Reading a nanobody interface against a CsbD-like protein

Target, a CsbD-like protein from Sphingobacteriaceae (possibly a single domain of it): MAEWKLKSSWRSIKNEIKHKWSGLTDEDLFYEEGKETELVQRLETKTGKSREYIVDYLNHLSFLSGLKLKP

Starting binder, a nanobody of 124 residues: QVQLVESGGGLVQPGGSLRLSCAASGFTSSNYMFAWFRQAPGKEREGVSWLGSLFRFTTYVDSVKDRFTISRHNANNTVYLQMNMLKPEDTAIYYCAAVQRRDSDNGGDYYVYWGQGTQVTVSS

The site centres on a helical stretch of the target, running from acidic E52 and D56 through Y53, Y57 and H60 to hydrophobic F63 and L64, with loop residues K7 and L69 nearby. The starting binder lays CDR2 along the E52 to L64 stretch, while CDR1 and CDR3 meet at the target's F63. Numbering is sequential along each chain, with no antibody scheme applied.

All structures and binding outcomes here are computed, and none is measured. Each mutant is built on the running best, initially the starting design, and compared with it. Every swap is in the binder.

What does W50→Y/N106→W do to the starting design?

Result: It comes out about level in the prediction and is not kept. In CDR2, W50 touches the target's L64, whereas Y50 meets H60 and F63. In CDR3, N106 only grazes the target, while the larger W106 reaches its W10, Y31, E36, L39 and L58. The pose shifts, and the binder's G108 and Y110 lose hold of target K7, so the gains may be offset by losses.

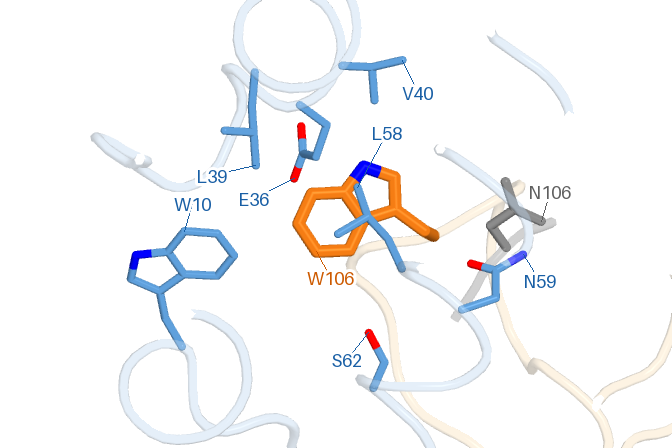
N106→W, with the old side chain gray, the new one orange and target residues, including W10, E36, L39 and L58, blue. Here and below, any dashes link polar atoms that lie close in one sampled model; the description keeps to bonds found in a majority of the models.

How does F57→E/G107→L fare?

Result: The mutant falls behind in the prediction, with no reliable pose to inspect. The binder's F57, in CDR2, lies against target Y53, D56, Y57 and H60. Glutamate would remove that ring and put negative charge near D56, a plausible cost. Leucine also adds bulk at CDR3's G107, which only skims the target, so either swap may contribute.

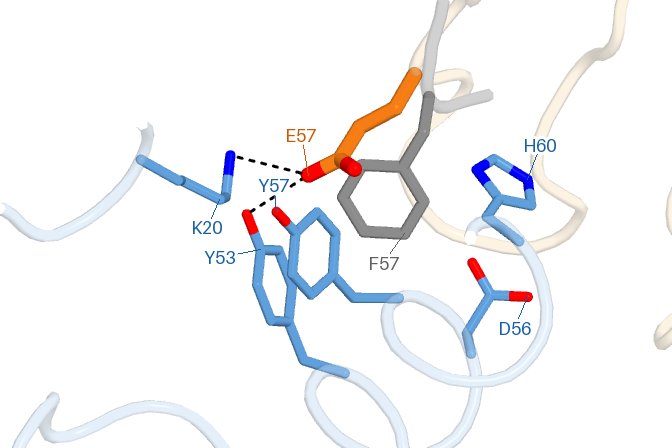
F57→E beside target K20, Y53, D56, Y57 and H60.

What happens with F57→W/G108→L?

Result: This pair also comes out behind in the prediction, and its placement is uncertain. Tryptophan keeps position 57 aromatic but may be too broad for the patch. In CDR3, G108 makes a backbone hydrogen bond to target K7, and leucine could restrict the loop shape that allows it.

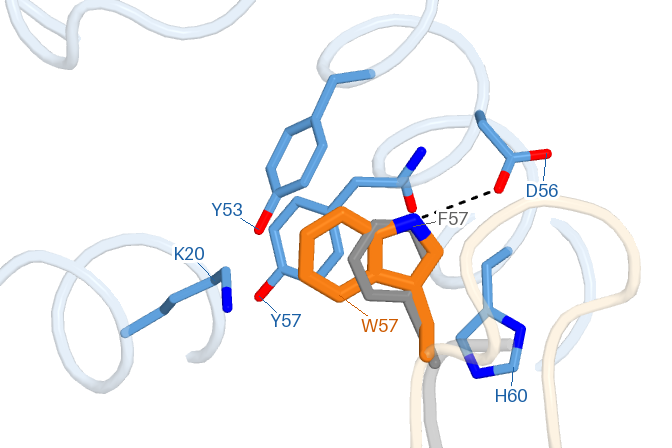
F57→W among target Y53, D56, Y57 and H60.

And if the pair is F57→W/Y110→D?

Result: The prediction puts it behind, again without a trustworthy pose. The binder's Y110, in CDR3, rests against target K7 and F63. Aspartate might complement the lysine but offers little to the phenylalanine ring. With position 57 changing too, the cause cannot be isolated.

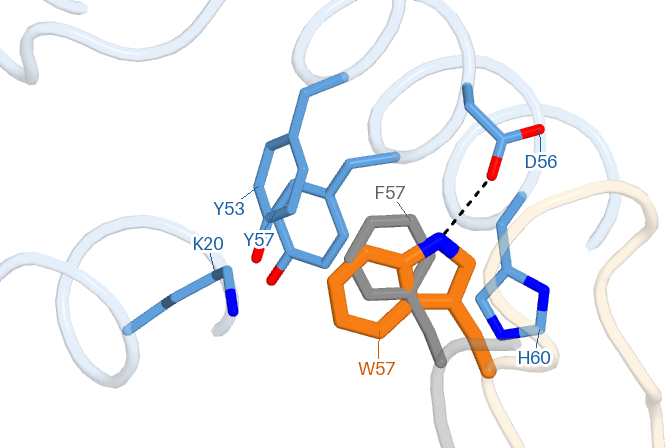
F57→W, shown with target K20, Y53, D56, Y57 and H60.

Where does L54→F/F55→I land?

Result: It lands behind in the prediction, and no dependable pose emerges. Both CDR2 residues originally touch the target's E52 and D56, and F55 also meets Y53 and hydrogen-bonds to D56 through its backbone. The swaps stay hydrophobic, so shape is the likelier issue, perhaps because branched isoleucine suits this turn poorly.

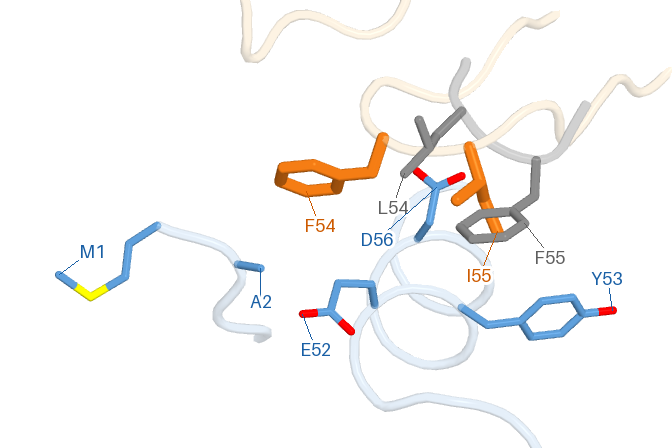
L54→F/F55→I near target E52, Y53 and D56.

What is the effect of G52→S/V112→I?

Result: The mutant comes out ahead in the prediction and becomes the running best. In CDR2, G52 hardly reaches target H60, but S52 sits against it and hydrogen-bonds to D56, a natural partner for a small hydroxyl. In CDR3, V112 has no steady contact and I112 only brushes target L67. Serine therefore looks the likelier contributor, though neither swap is tested alone.

The pose also shifts. The binder's R56 gains target Y53 and its R101 gains K7 and F63, while F55 gives up E52, Y53 and its backbone bond to D56.

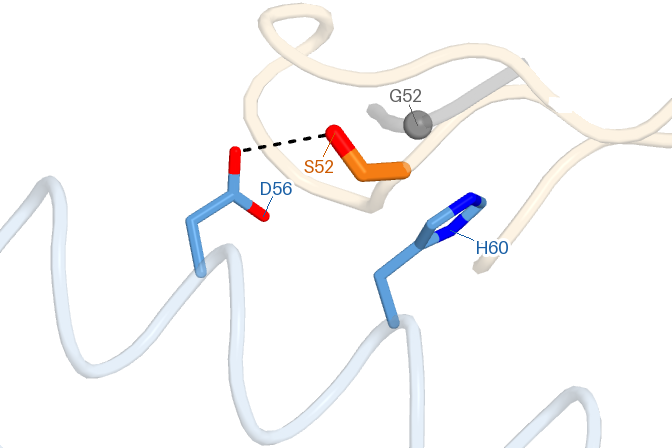
G52→S with target D56 and H60.

How does S52→L/F57→Y compare with the new running best?

Result: It comes out far behind in the prediction and cannot be placed with confidence. Leucine cannot make the serine's hydrogen bond to target D56 and may crowd H60. Tyrosine adds only a hydroxyl at position 57, but its share of the loss is unknown.

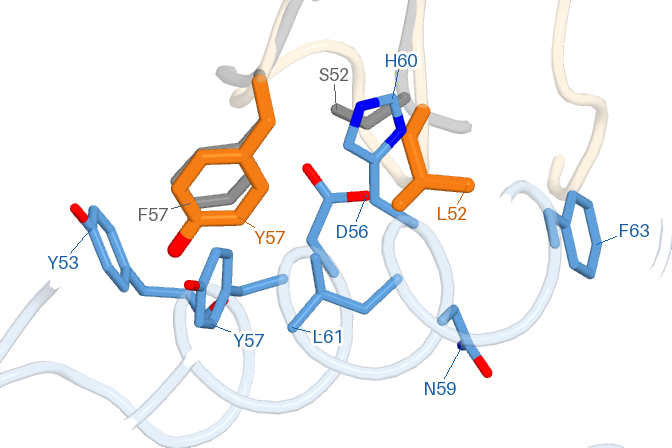
S52→L/F57→Y laid onto the earlier design's pose, near target Y53, D56, Y57 and H60.

What comes of R101→M/Y110→T in CDR3?

Result: The prediction leaves this mutant behind, with its pose unresolved. In the running best, R101 touches target K7 and F63, while Y110 covers F63 and G66 and hydrogen-bonds to the backbone of S62. Short threonine probably covers less of this surface, and methionine may not compensate.

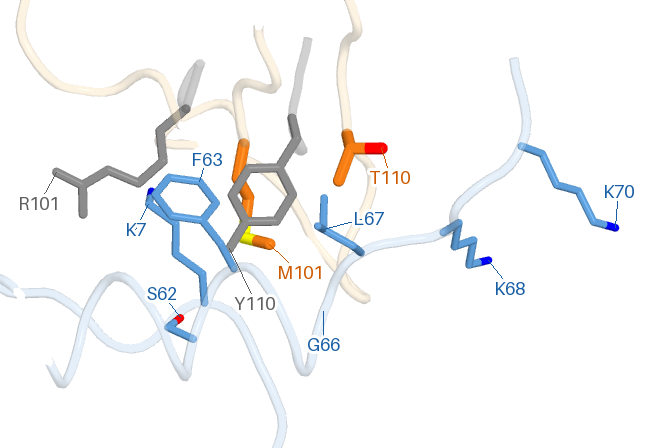
R101→M/Y110→T around target K7, S62, F63 and G66.

How does M33→H/R56→M turn out?

Result: It finishes roughly even in the prediction, so the running best stays. In CDR1, H33 keeps the methionine's contact with target F63 and adds H60. In CDR2, R56 touches target E52 and Y53 and forms a salt bridge with E52, whereas M56 merely grazes D56. The binder's F55 regains E52 and Y53 and its S53 hydrogen-bonds to D56, which may make up for the lost arginine.

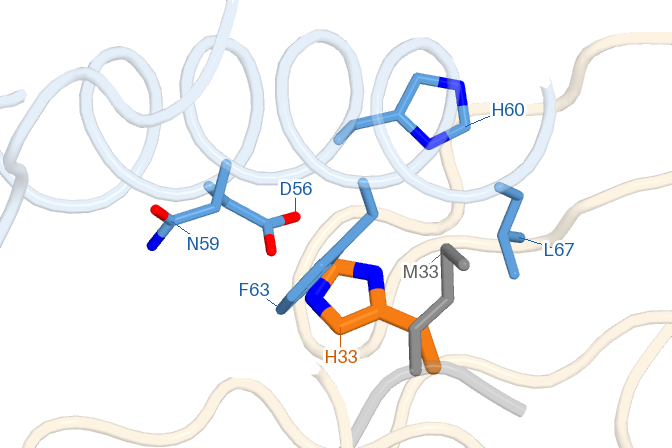
M33→H near target H60 and F63.

What about L54→A/D109→E?

Result: The prediction shows no real change, and the swaps are dropped. A54 loses the leucine's contact with target E52 but still touches D56 and keeps the backbone hydrogen bond to it. In CDR3, D109 has a salt bridge with target K70, while E109 finds no steady partner. Neither the leucine's bulk nor that bridge appears essential.

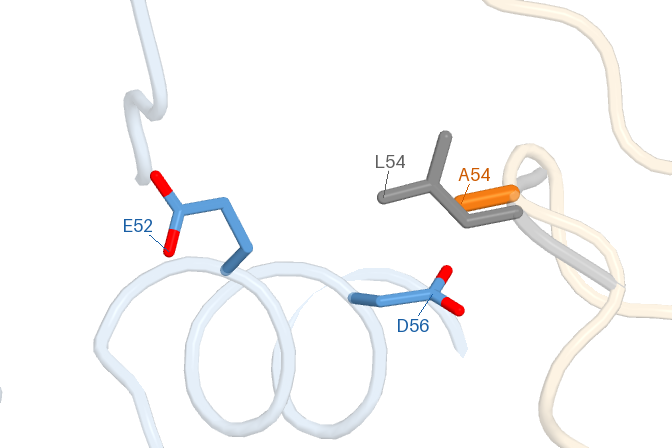
L54→A beside target E52 and D56.

Where does S52→K/T59→H stand?

Result: It stands far behind in the prediction, with no credible pose. The binder's S52 hydrogen-bonds to target D56, and T59, also in CDR2, hydrogen-bonds to H60 and touches L64. Lysine could in principle pair with D56, but both replacements may be too large for positions so close to the helix.

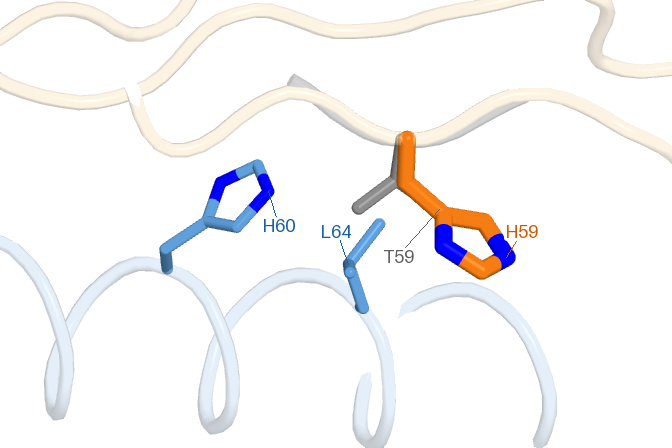
T59→H laid onto the earlier design's pose, with target H60 and L64.

What follows from M33→F/G108→S?

Result: This mutant trails far behind in the prediction, and its pose is unclear. Flexible M33 fits against target F63, where a rigid phenyl ring may sit badly, although histidine was tolerated in another pair. G108 now only brushes target K7, so any cost from serine may lie in loop shape, which the contacts cannot confirm.

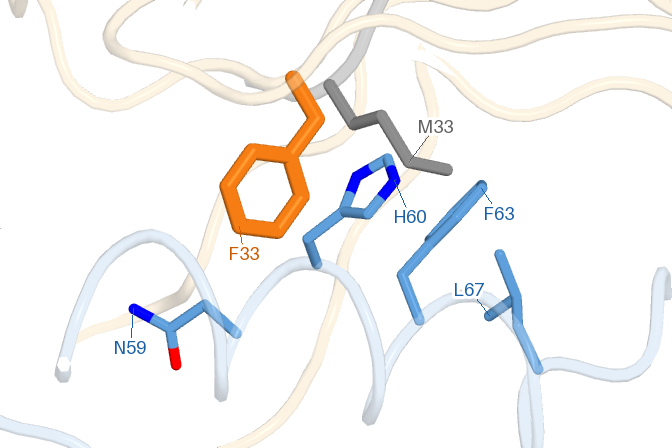
M33→F near target N59, H60, F63 and L67.

What does R101→Y/Y110→W bring?

Result: It comes out neither ahead nor behind in the prediction and is not carried forward. Y101 keeps the arginine's contact with target K7 but loses F63. W110 touches K7 and S62, giving up F63, G66 and the hydrogen bond to the S62 backbone. The binder's D109 also loses its bridge to K70. The contacts do not explain why these losses cost so little.

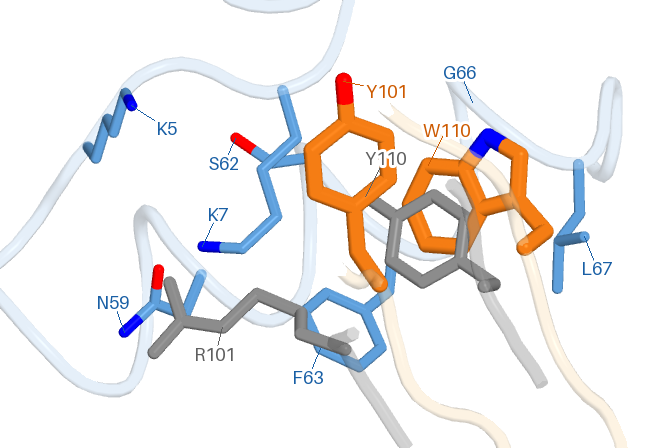
R101→Y/Y110→W around target K7, S62, F63 and G66.

How does S52→Y/F57→H perform?

Result: The prediction places it far behind, without a convincing pose. Tyrosine has a hydroxyl like serine, but on a long ring that probably cannot fit beside target D56 and H60. Histidine offers a smaller, more polar ring to the patch that the binder's F57 covers. Every larger residue tried in place of S52 has fallen far behind, though always with a second swap.

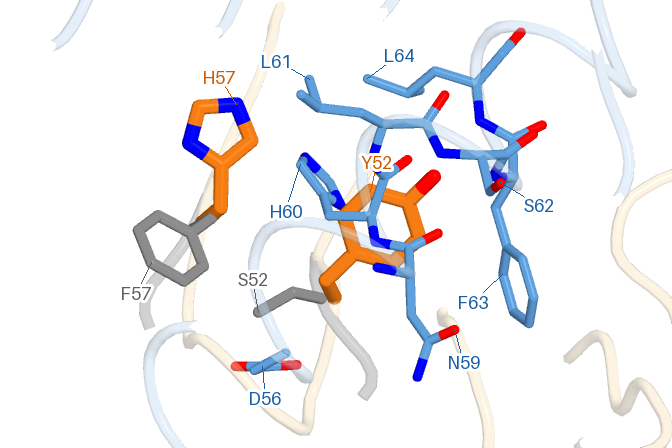
S52→Y/F57→H laid onto the earlier design's pose, near target D56, N59, H60 and L64.

And how does R101→Y/Y110→L perform?

Result: It comes out far ahead in the prediction and becomes the running best. Y101 touches target K7 and F63, as arginine did, and adds S62, taking over the hydrogen bond to its backbone from Y110. L110 keeps F63 and G66 and reaches L67. Elsewhere, the binder's N31 gains target F63, W50 gains L69 and R56 gains a backbone bond to D56, while the bridge from D109 to K70 is lost.

This mutant differs from R101→Y/Y110→W only at position 110, so leucine is clearly favored over tryptophan alongside Y101. It probably suits the hydrophobic patch while leaving the tyrosine room. The separate contribution of Y101 is not established.

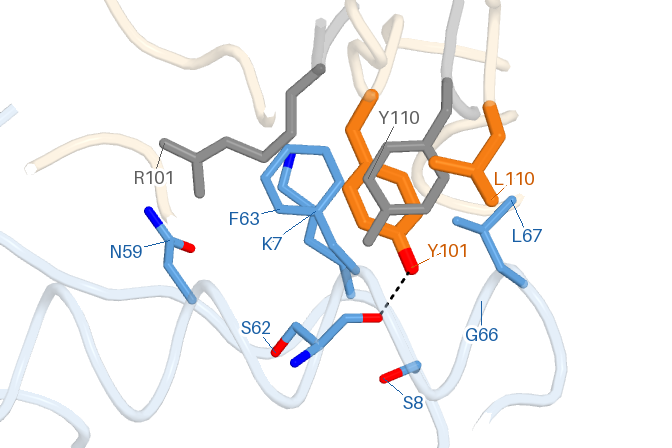
R101→Y/Y110→L with target K7, S62, F63, G66 and L67.

What does F57→M/D103→E do to this running best?

Result: The mutant drops far behind in the prediction, and no firm pose is found. Methionine is hydrophobic but lacks the flat face that F57 presents to target Y53, Y57 and H60. In CDR3, D103 forms a salt bridge with target K7, and the longer glutamate may misplace the charge.

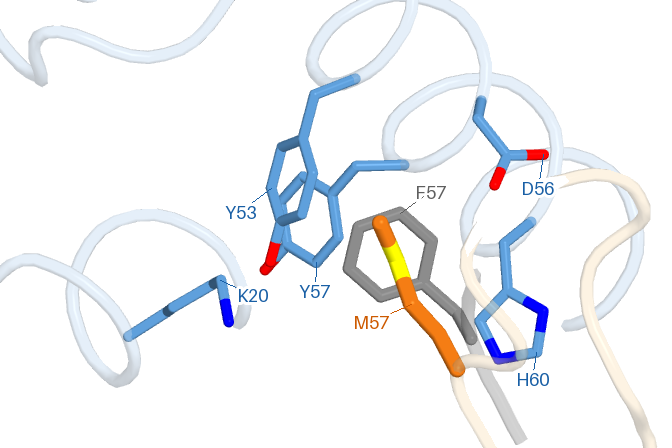
F57→M among target Y53, D56, Y57 and H60.

What is the outcome of Y32→R/F57→W?

Result: It too is far behind in the prediction, with no well-defined pose. The binder's Y32, in CDR1, makes only glancing contact with target F63, so the contacts say little about arginine there. Tryptophan at 57 has come out behind with three different partners, which suggests that it fits less well than phenylalanine.

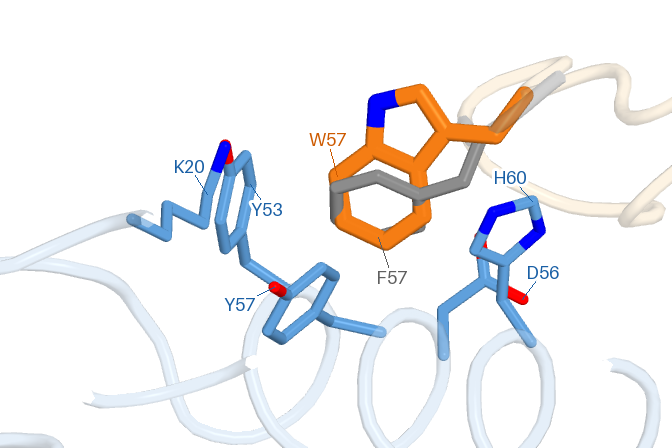
F57→W next to target K20, Y53, D56, Y57 and H60.

The best design overall carries G52→S/R101→Y/Y110→L/V112→I. It comes out far ahead of the start in the prediction, and its modelled interface is moderately confident.

Final sequence: QVQLVESGGGLVQPGGSLRLSCAASGFTSSNYMFAWFRQAPGKEREGVSWLSSLFRFTTYVDSVKDRFTISRHNANNTVYLQMNMLKPEDTAIYYCAAVQYRDSDNGGDLYIYWGQGTQVTVSS

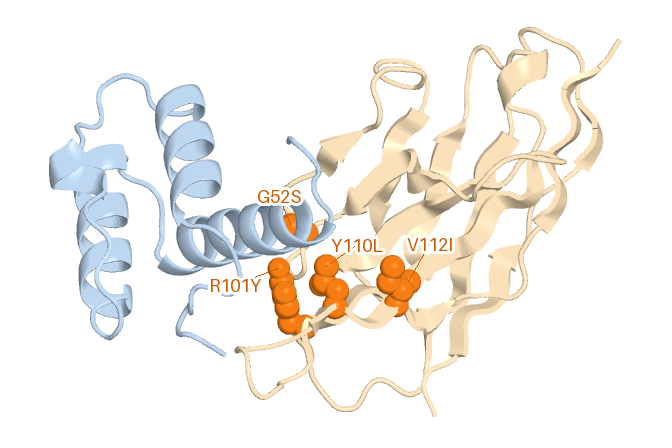
The final complex, with the target pale blue, the binder pale orange and side chains that differ from the start as orange spheres.

Against this target, the predictions favor a close-fitting CDR2. That means a small hydrogen-bonding serine at binder position 52 facing target D56 and H60, and phenylalanine at 57 against Y53, D56, Y57 and H60. The binder's T59 adds a hydrogen bond to H60, and the backbone of its residues 53, 54 and 56 bonds to D56.

Around the target's F63, they favor a compact hydrophobic leucine at binder position 110, reaching G66 and L67, paired with tyrosine at 101, which bonds to the S62 backbone. The binder's M33 and V99 help enclose F63, and its D103 pairs with target K7. The side chains at binder positions 54, 56 and 109 appear more forgiving.

The predictions disfavor mutants that enlarge S52, replace F57 or G108, or put a short polar residue at 110. Since all swaps come in pairs, these warnings rest on recurring patterns and do not establish the cost of any single swap.